Nanobody substitutions against a mycobacterial YCII-related domain protein

The starting nanobody covered a helical surface of this YCII-related domain-containing protein from Mycobacterium, where an exposed phenylalanine and several leucines lie among aspartate and serine side chains. All structures and effects described here were computed, and none was checked by experiment.

Target sequence: MSTSAHQSALGVGHEVLYFVFSELAGQEPDAIFARLDDHLKFLSQLSSDGILVMGGPLETAEGANSGNGIYVVRAESLAAAEQIVARDPLHQSGIRIPRVNRWNRKKDWSTLPGPGERPWSS

Starting nanobody: QVQLQESGGGLVQAGGSLRLSCAGSGRTLDPLEMAWFRQAPGKEREFVSSISSDGTNTVYRDSVKGRFTIARDNAANAVYLQMNSLKPEDTAVYYCAAFDLEDLKAYWGQGTQVTVSS

Residues are numbered sequentially along each chain, without an antibody numbering scheme. In the starting model, binder F37, F47, S50 and F99 surrounded target F33, while CDR3 reached along target L36, D37, L40, L43 and S44. Each variant was made from, and compared with, the best design so far, called the baseline. All substitutions are in the binder.

Variant 1. S50L/F99L/L101M was expected to reduce affinity. In the baseline, S50 in CDR2 lay against target F33, and in CDR3, F99 met target F33 and L36 while L101 met target L40. The variant could not be placed reliably on the target. Crowding at position 50 or loss of the aromatic ring at 99 may have spoiled the fit, but the effects could not be separated. The starting design remained the baseline.

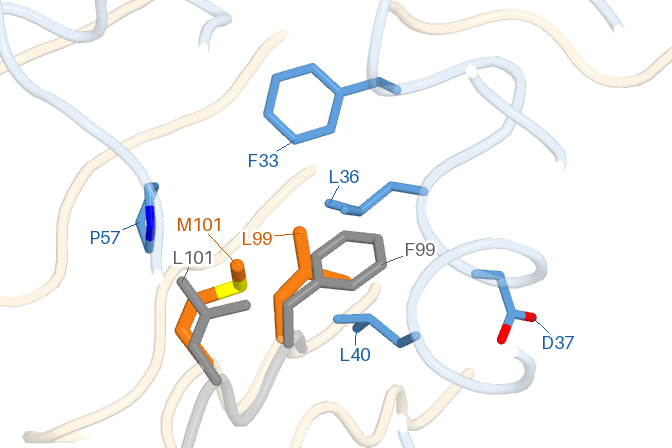
F99L and L101M laid onto the earlier pose near target F33, L36 and L40, with old side chains gray, new ones orange and target residues blue. Here and below, any dashes link polar atoms that lie close in one sampled model; some don't hold up in repeat predictions, and the text doesn't count them.

Variant 2. With E33L in CDR1, predicted affinity was much higher. The glutamate had only grazed target F33, whereas the leucine packed against it, and binder F99 gained contact with target L40. Replacing a carboxylate with a hydrocarbon side chain probably completed the nonpolar pocket around the target's ring and avoided the cost of partly burying a charge. This variant became the baseline.

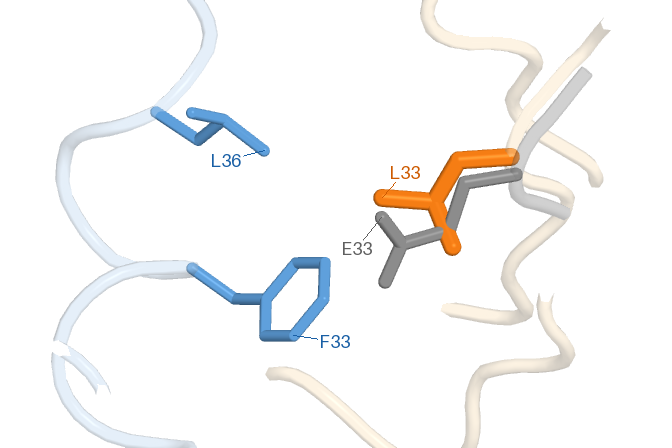
E33L beside target F33 and L36.

Variant 3. A106S in CDR3 left predicted affinity essentially unchanged. The alanine had rested against target D37. The serine formed a hydrogen bond to that aspartate, but the bond from binder framework residue W108 to it disappeared. One donor seems simply to have replaced another, and the alanine was retained.

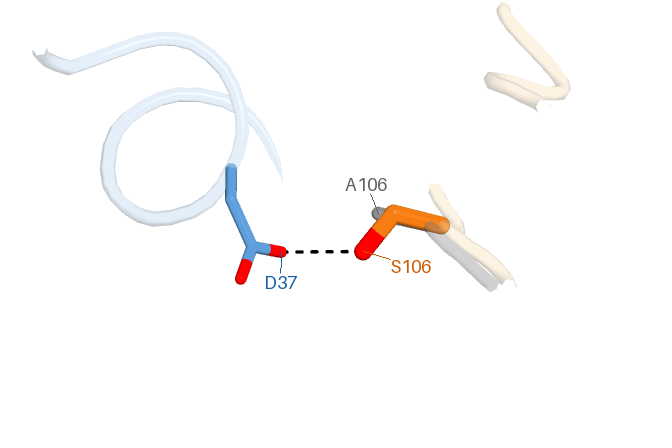
A106S beside target D37.

Variant 4. L104K/K105R/A106P, all in CDR3, was predicted to diminish binding sharply. Binder L104 had covered target L43 and S44, K105 had brushed target L40, and A106 had met target D37. No dependable pose emerged. A charge at a largely nonpolar contact and a proline constraining the loop are both plausible causes, and the baseline stood.

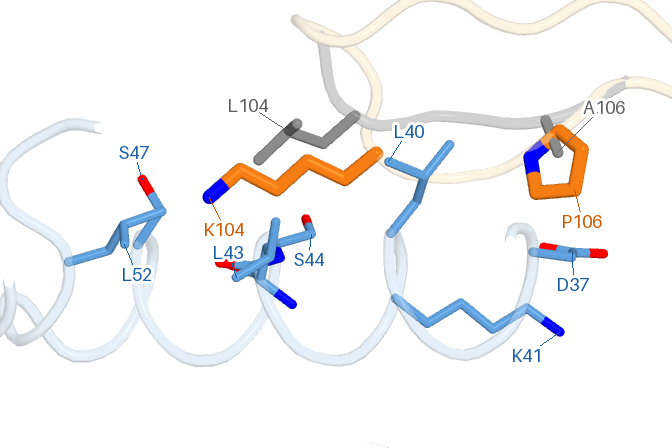
L104K and A106P laid onto the earlier pose near target D37, L40, L43 and S44.

Variant 5. For N57A/L101M/A106K, predicted affinity was far lower. N57 in CDR2 had hydrogen-bonded to the backbone of target G63, a bond that an alanine side chain cannot make. The other substitutions altered the CDR3 contacts with target L40 and D37. The modelled complex was too uncertain to show which change mattered, and none was kept.

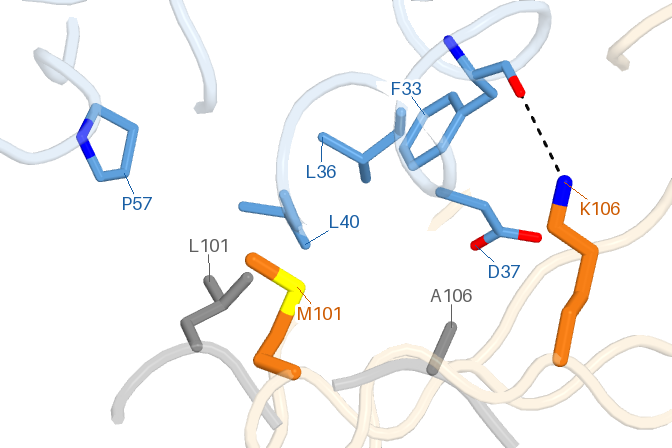
L101M and A106K near target L36, D37 and L40.

Variant 6. L32F in CDR1 made no appreciable difference to predicted binding. Neither leucine nor phenylalanine touched the target consistently, although binder F99 lost its contact with target L40. Unlike its neighbour at position 33, this side chain apparently lay outside the interface, where a larger nonpolar surface had little to offer. The baseline kept L32.

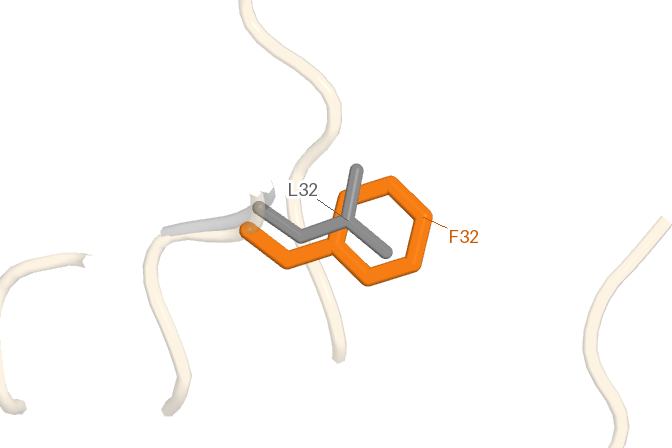
L32F, with no target residue close enough to be drawn.

Variant 7. The CDR3 pair F99L/K105R was expected to reduce affinity greatly. Binder F99 had spanned target F33, L36 and L40, while K105 only skimmed L40, and the variant had no credible pose. Because arginine preserves the charge at a marginal contact, loss of the broad phenyl ring is the likelier cause, though it was not tested alone. Both substitutions were dropped.

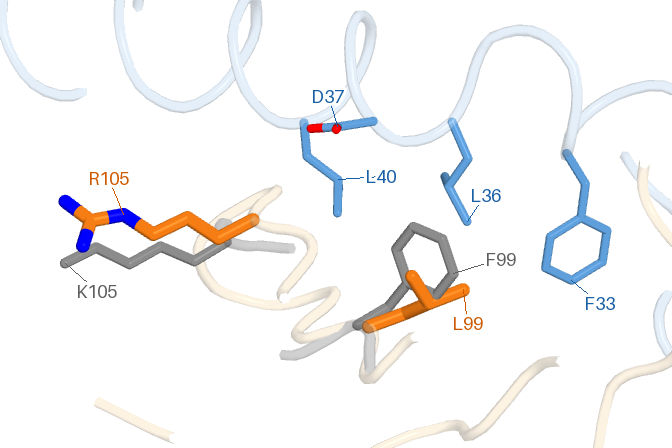
F99L and K105R laid onto the earlier pose near target F33, L36, D37 and L40.

Variant 8. T56R/N57F in CDR2 was predicted to boost binding. T56 had made no lasting contact, but the arginine reached the backbone of target E62 with a hydrogen bond. At position 57, the asparagine's bond to the backbone of target G63 gave way to phenylalanine packing over G63 and A64. Such small residues leave a loop's backbone exposed, which plausibly suits a flat ring. The gain belonged to the pair, and both entered the baseline.

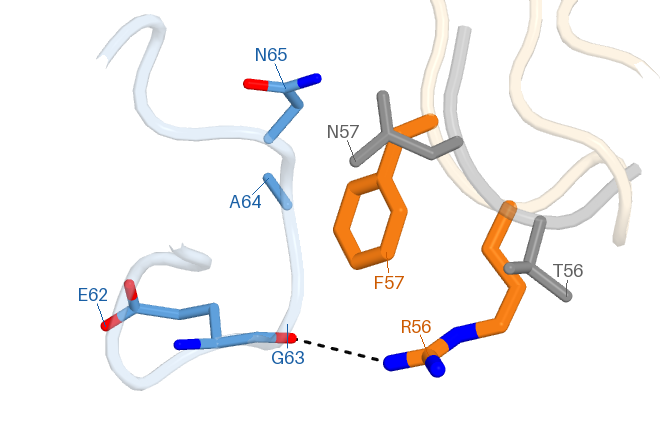
T56R and N57F beside the target loop of E62, G63, A64 and N65.

Variant 9. Predicted affinity stayed about level with V59Y in CDR2. The valine had touched target D30. The tyrosine kept that contact, extended to target P29 and hydrogen-bonded to the backbone of target N65. The added contacts did not translate into a gain, perhaps because the hydroxyl gave up water to make its bond. The baseline was unchanged.

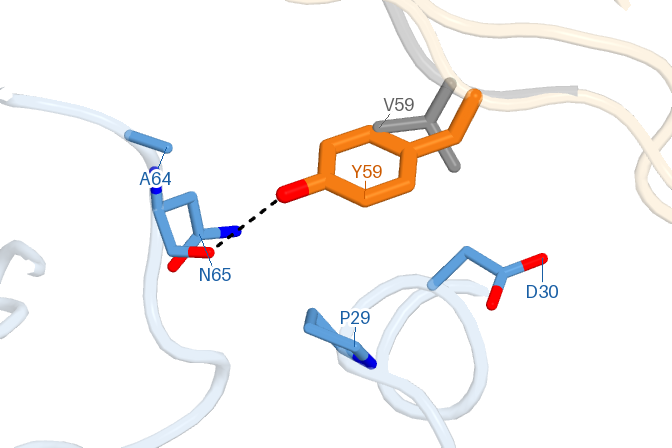
V59Y near target P29, D30, A64 and N65.

Variant 10. F57T/L101W gave a much lower predicted affinity. In CDR2, the threonine scarcely reached target G63 and A64, and binder R56 lost its bond to the target E62 backbone. In CDR3, the tryptophan kept the leucine's contacts with target L40 and P57 and added target L36. Either that extra packing failed to offset the loosened CDR2 or the bulky indole was itself a burden. Neither substitution was adopted.

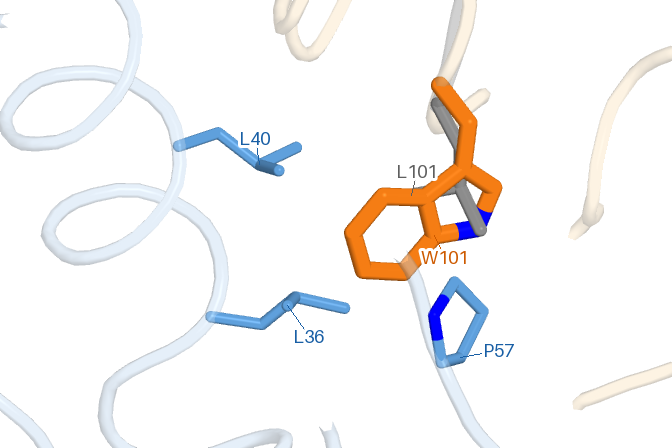
L101W near target L36, L40 and P57.

Variant 11. A106K alone was predicted to diminish binding severely. The alanine had sat against target D37, and with lysine the complex no longer settled into a reliable pose. A salt bridge to the aspartate might look attractive, but the tolerance of serine and not lysine suggests that this CDR3 position has little room. This substitution may also have been enough to account for variant 5. A106 stayed in the baseline.

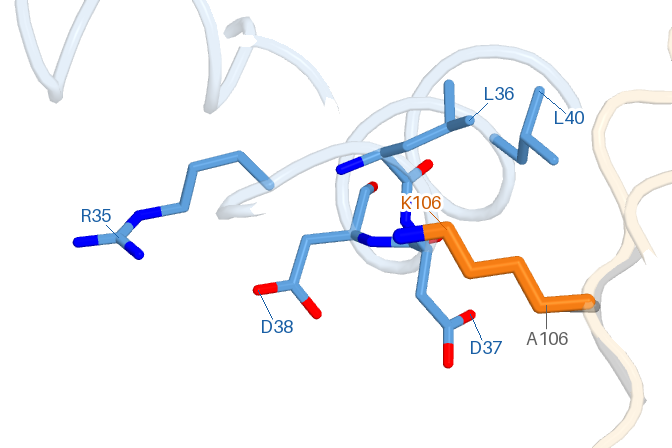
A106K laid onto the earlier pose near target R35, L36, D37, D38 and L40.

Variant 12. S50G/L101H/A106M was expected to reduce affinity substantially, and it yielded no trustworthy pose. Glycine removed the side chain that had met target F33, histidine put a polar ring where leucine had met target L40 and P57, and methionine lengthened the residue facing target D37. The last change fits the idea of limited space at position 106, but any of them could have contributed. The baseline was retained.

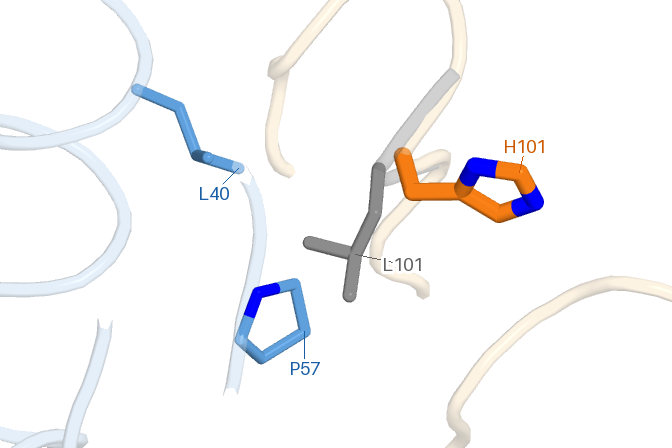
L101H laid onto the earlier pose near target L40 and P57.

Variant 13. Under F57G/F99L, predicted affinity fell steeply. The variant lacked both the CDR2 ring that had covered target G63 and A64 and the CDR3 ring that had bridged target F33, L36 and L40. Its position on the target was uncertain, possibly because separate parts of the interface lost packing at once. It was discarded.

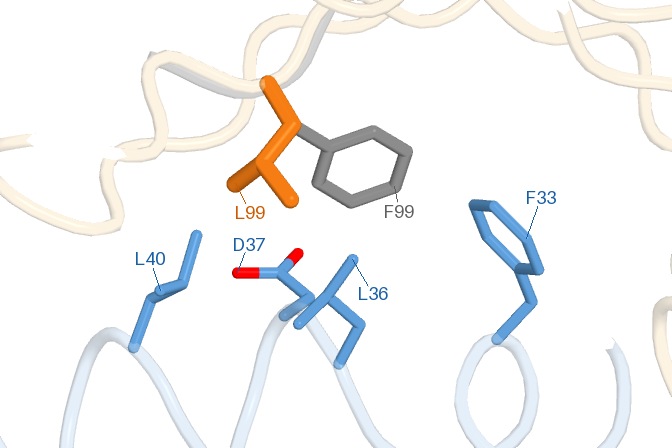
F99L laid onto the earlier pose near target F33, L36, D37 and L40.

Variant 14. P31L/F57S had a lower predicted affinity. Position 31 in CDR1 stayed clear of the target with either residue. Serine at 57 gave up the packing on target G63 and A64, and the bond from binder R56 to the target E62 backbone went too. The contacts point to the CDR2 change, although removing a proline could have altered CDR1 indirectly. Neither was carried forward.

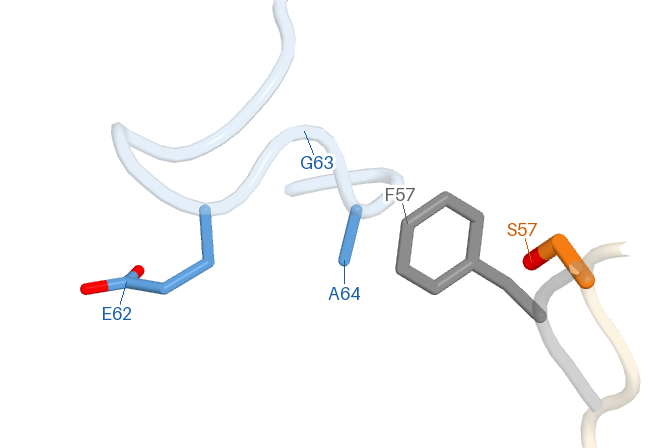
F57S near target E62, G63 and A64.

Variant 15. F57Q/V59I/L101Q was predicted to diminish binding. Binder Q57 hydrogen-bonded to target E59 and to the backbone of target G63 and N65, while still touching A64. Binder I59 added target N65 to the valine's contact with D30. However, Q101 lost target L40 and only grazed target P57, and binder R56 no longer bonded to target E62. The new polar contacts apparently did not repay these losses, and the baseline held.

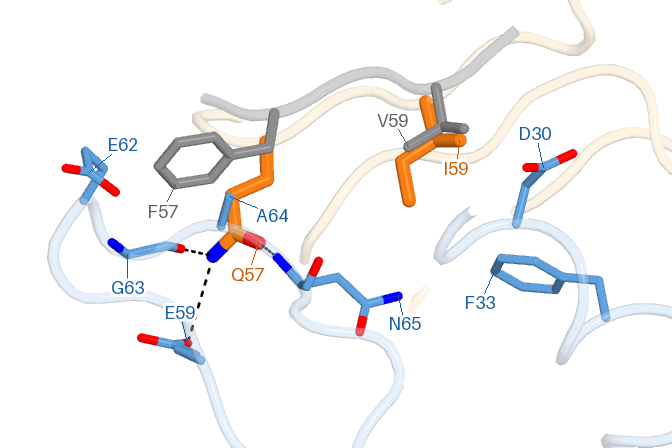
F57Q and V59I near target D30, E59, G63, A64 and N65.

Variant 16. With F57D alone, predicted affinity was lower. The aspartate touched target A64 and hydrogen-bonded to the backbone of target N65, but lost the ring's packing on G63. Once more the bond from binder R56 to the target E62 backbone vanished, suggesting that the phenylalanine helped to position its neighbour. A negative charge near the target's glutamates may have added to the cost. F57 was kept.

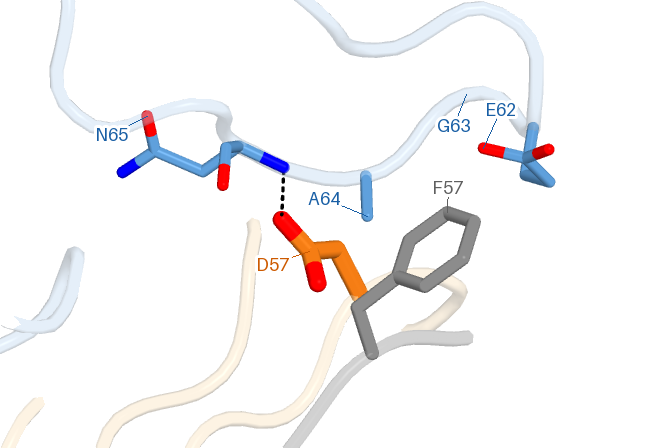
F57D near target E62, G63, A64 and N65.

Variant 17. S50G/F57Y/L104I was expected to reduce affinity markedly. The original residues had met target F33, the G63 and A64 loop segment, and the L40, L43 and S44 patch, respectively. Tyrosine and isoleucine are conservative replacements, yet no convincing pose was found. Added flexibility from glycine, the extra hydroxyl or the different branching of isoleucine could each be responsible. The baseline did not change.

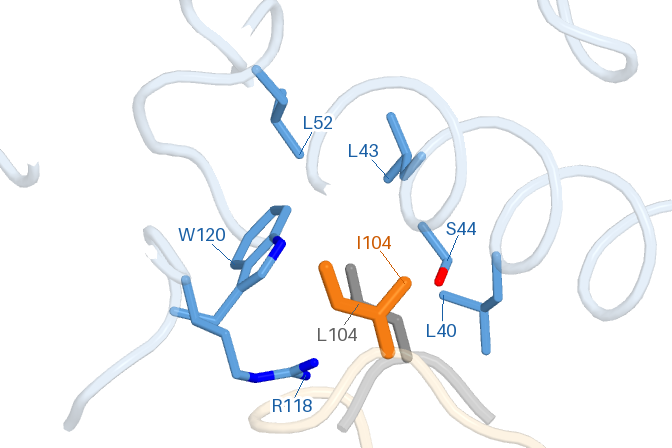
L104I laid onto the earlier pose near target L40, L43, S44 and L52.

Variant 18. S52N/V59Y/D103N was expected to enhance affinity. Where valine had touched target D30, the tyrosine packed against target P29, D30 and N65 and hydrogen-bonded to the N65 backbone. Positions 52 in CDR2 and 103 in CDR3 had no persistent target contact before or after. Since V59Y alone had been neutral, the gain apparently needed at least one of the asparagines, which the contacts do not explain. Removing a negative charge near an acidic surface is one possibility. All three substitutions were kept.

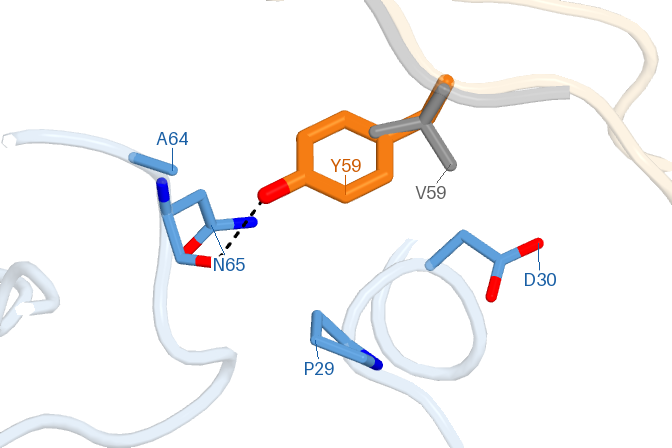
V59Y beside target P29, D30, A64 and N65.

Variant 18 was the best design overall. It carried E33L/S52N/T56R/N57F/V59Y/D103N, had a confidently modelled interface, and had a far higher predicted affinity than the starting nanobody.

Final nanobody: QVQLQESGGGLVQAGGSLRLSCAGSGRTLDPLLMAWFRQAPGKEREFVSSINSDGRFTYYRDSVKGRFTIARDNAANAVYLQMNSLKPEDTAVYYCAAFDLENLKAYWGQGTQVTVSS

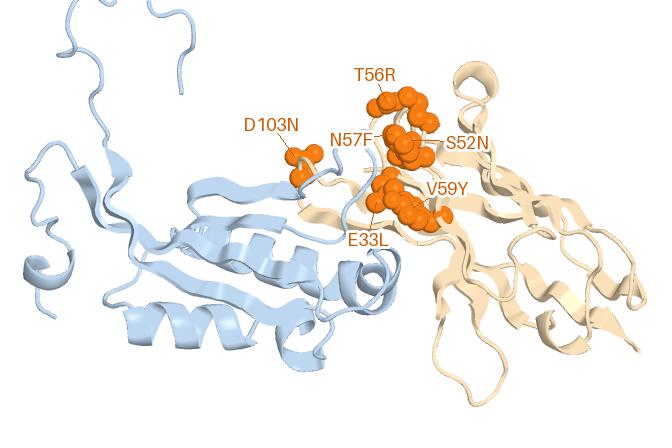
The final complex, with the target pale blue, the binder pale orange and the side chains that differ from the start as orange spheres.

The predictions favored a nonpolar enclosure for target F33, formed by binder L33, F37, F47, S50 and F99, with leucine in place of glutamate at 33 giving the clearest single gain. Along the target helix from L36 to S44, they favored keeping F99 and the leucines at 101 and 104. Every variant that changed one of these fared worse, although always alongside other substitutions. Target D37 was best met by a small residue at 106, alanine or serine, with a hydrogen bond from W108 or the serine.

At the target loop from E62 to N65, the predictions favored phenylalanine at 57, introduced together with R56. Tyrosine at 59 extended the interface to target P29 and N65, but brought a predicted gain only in company with N52 and N103. The changes to avoid, on this evidence, were a charge at 33, a long side chain at 106, and small or polar replacements for F57. Extra hydrogen bonds did not by themselves raise predicted affinity, and they were a poor exchange for existing nonpolar packing.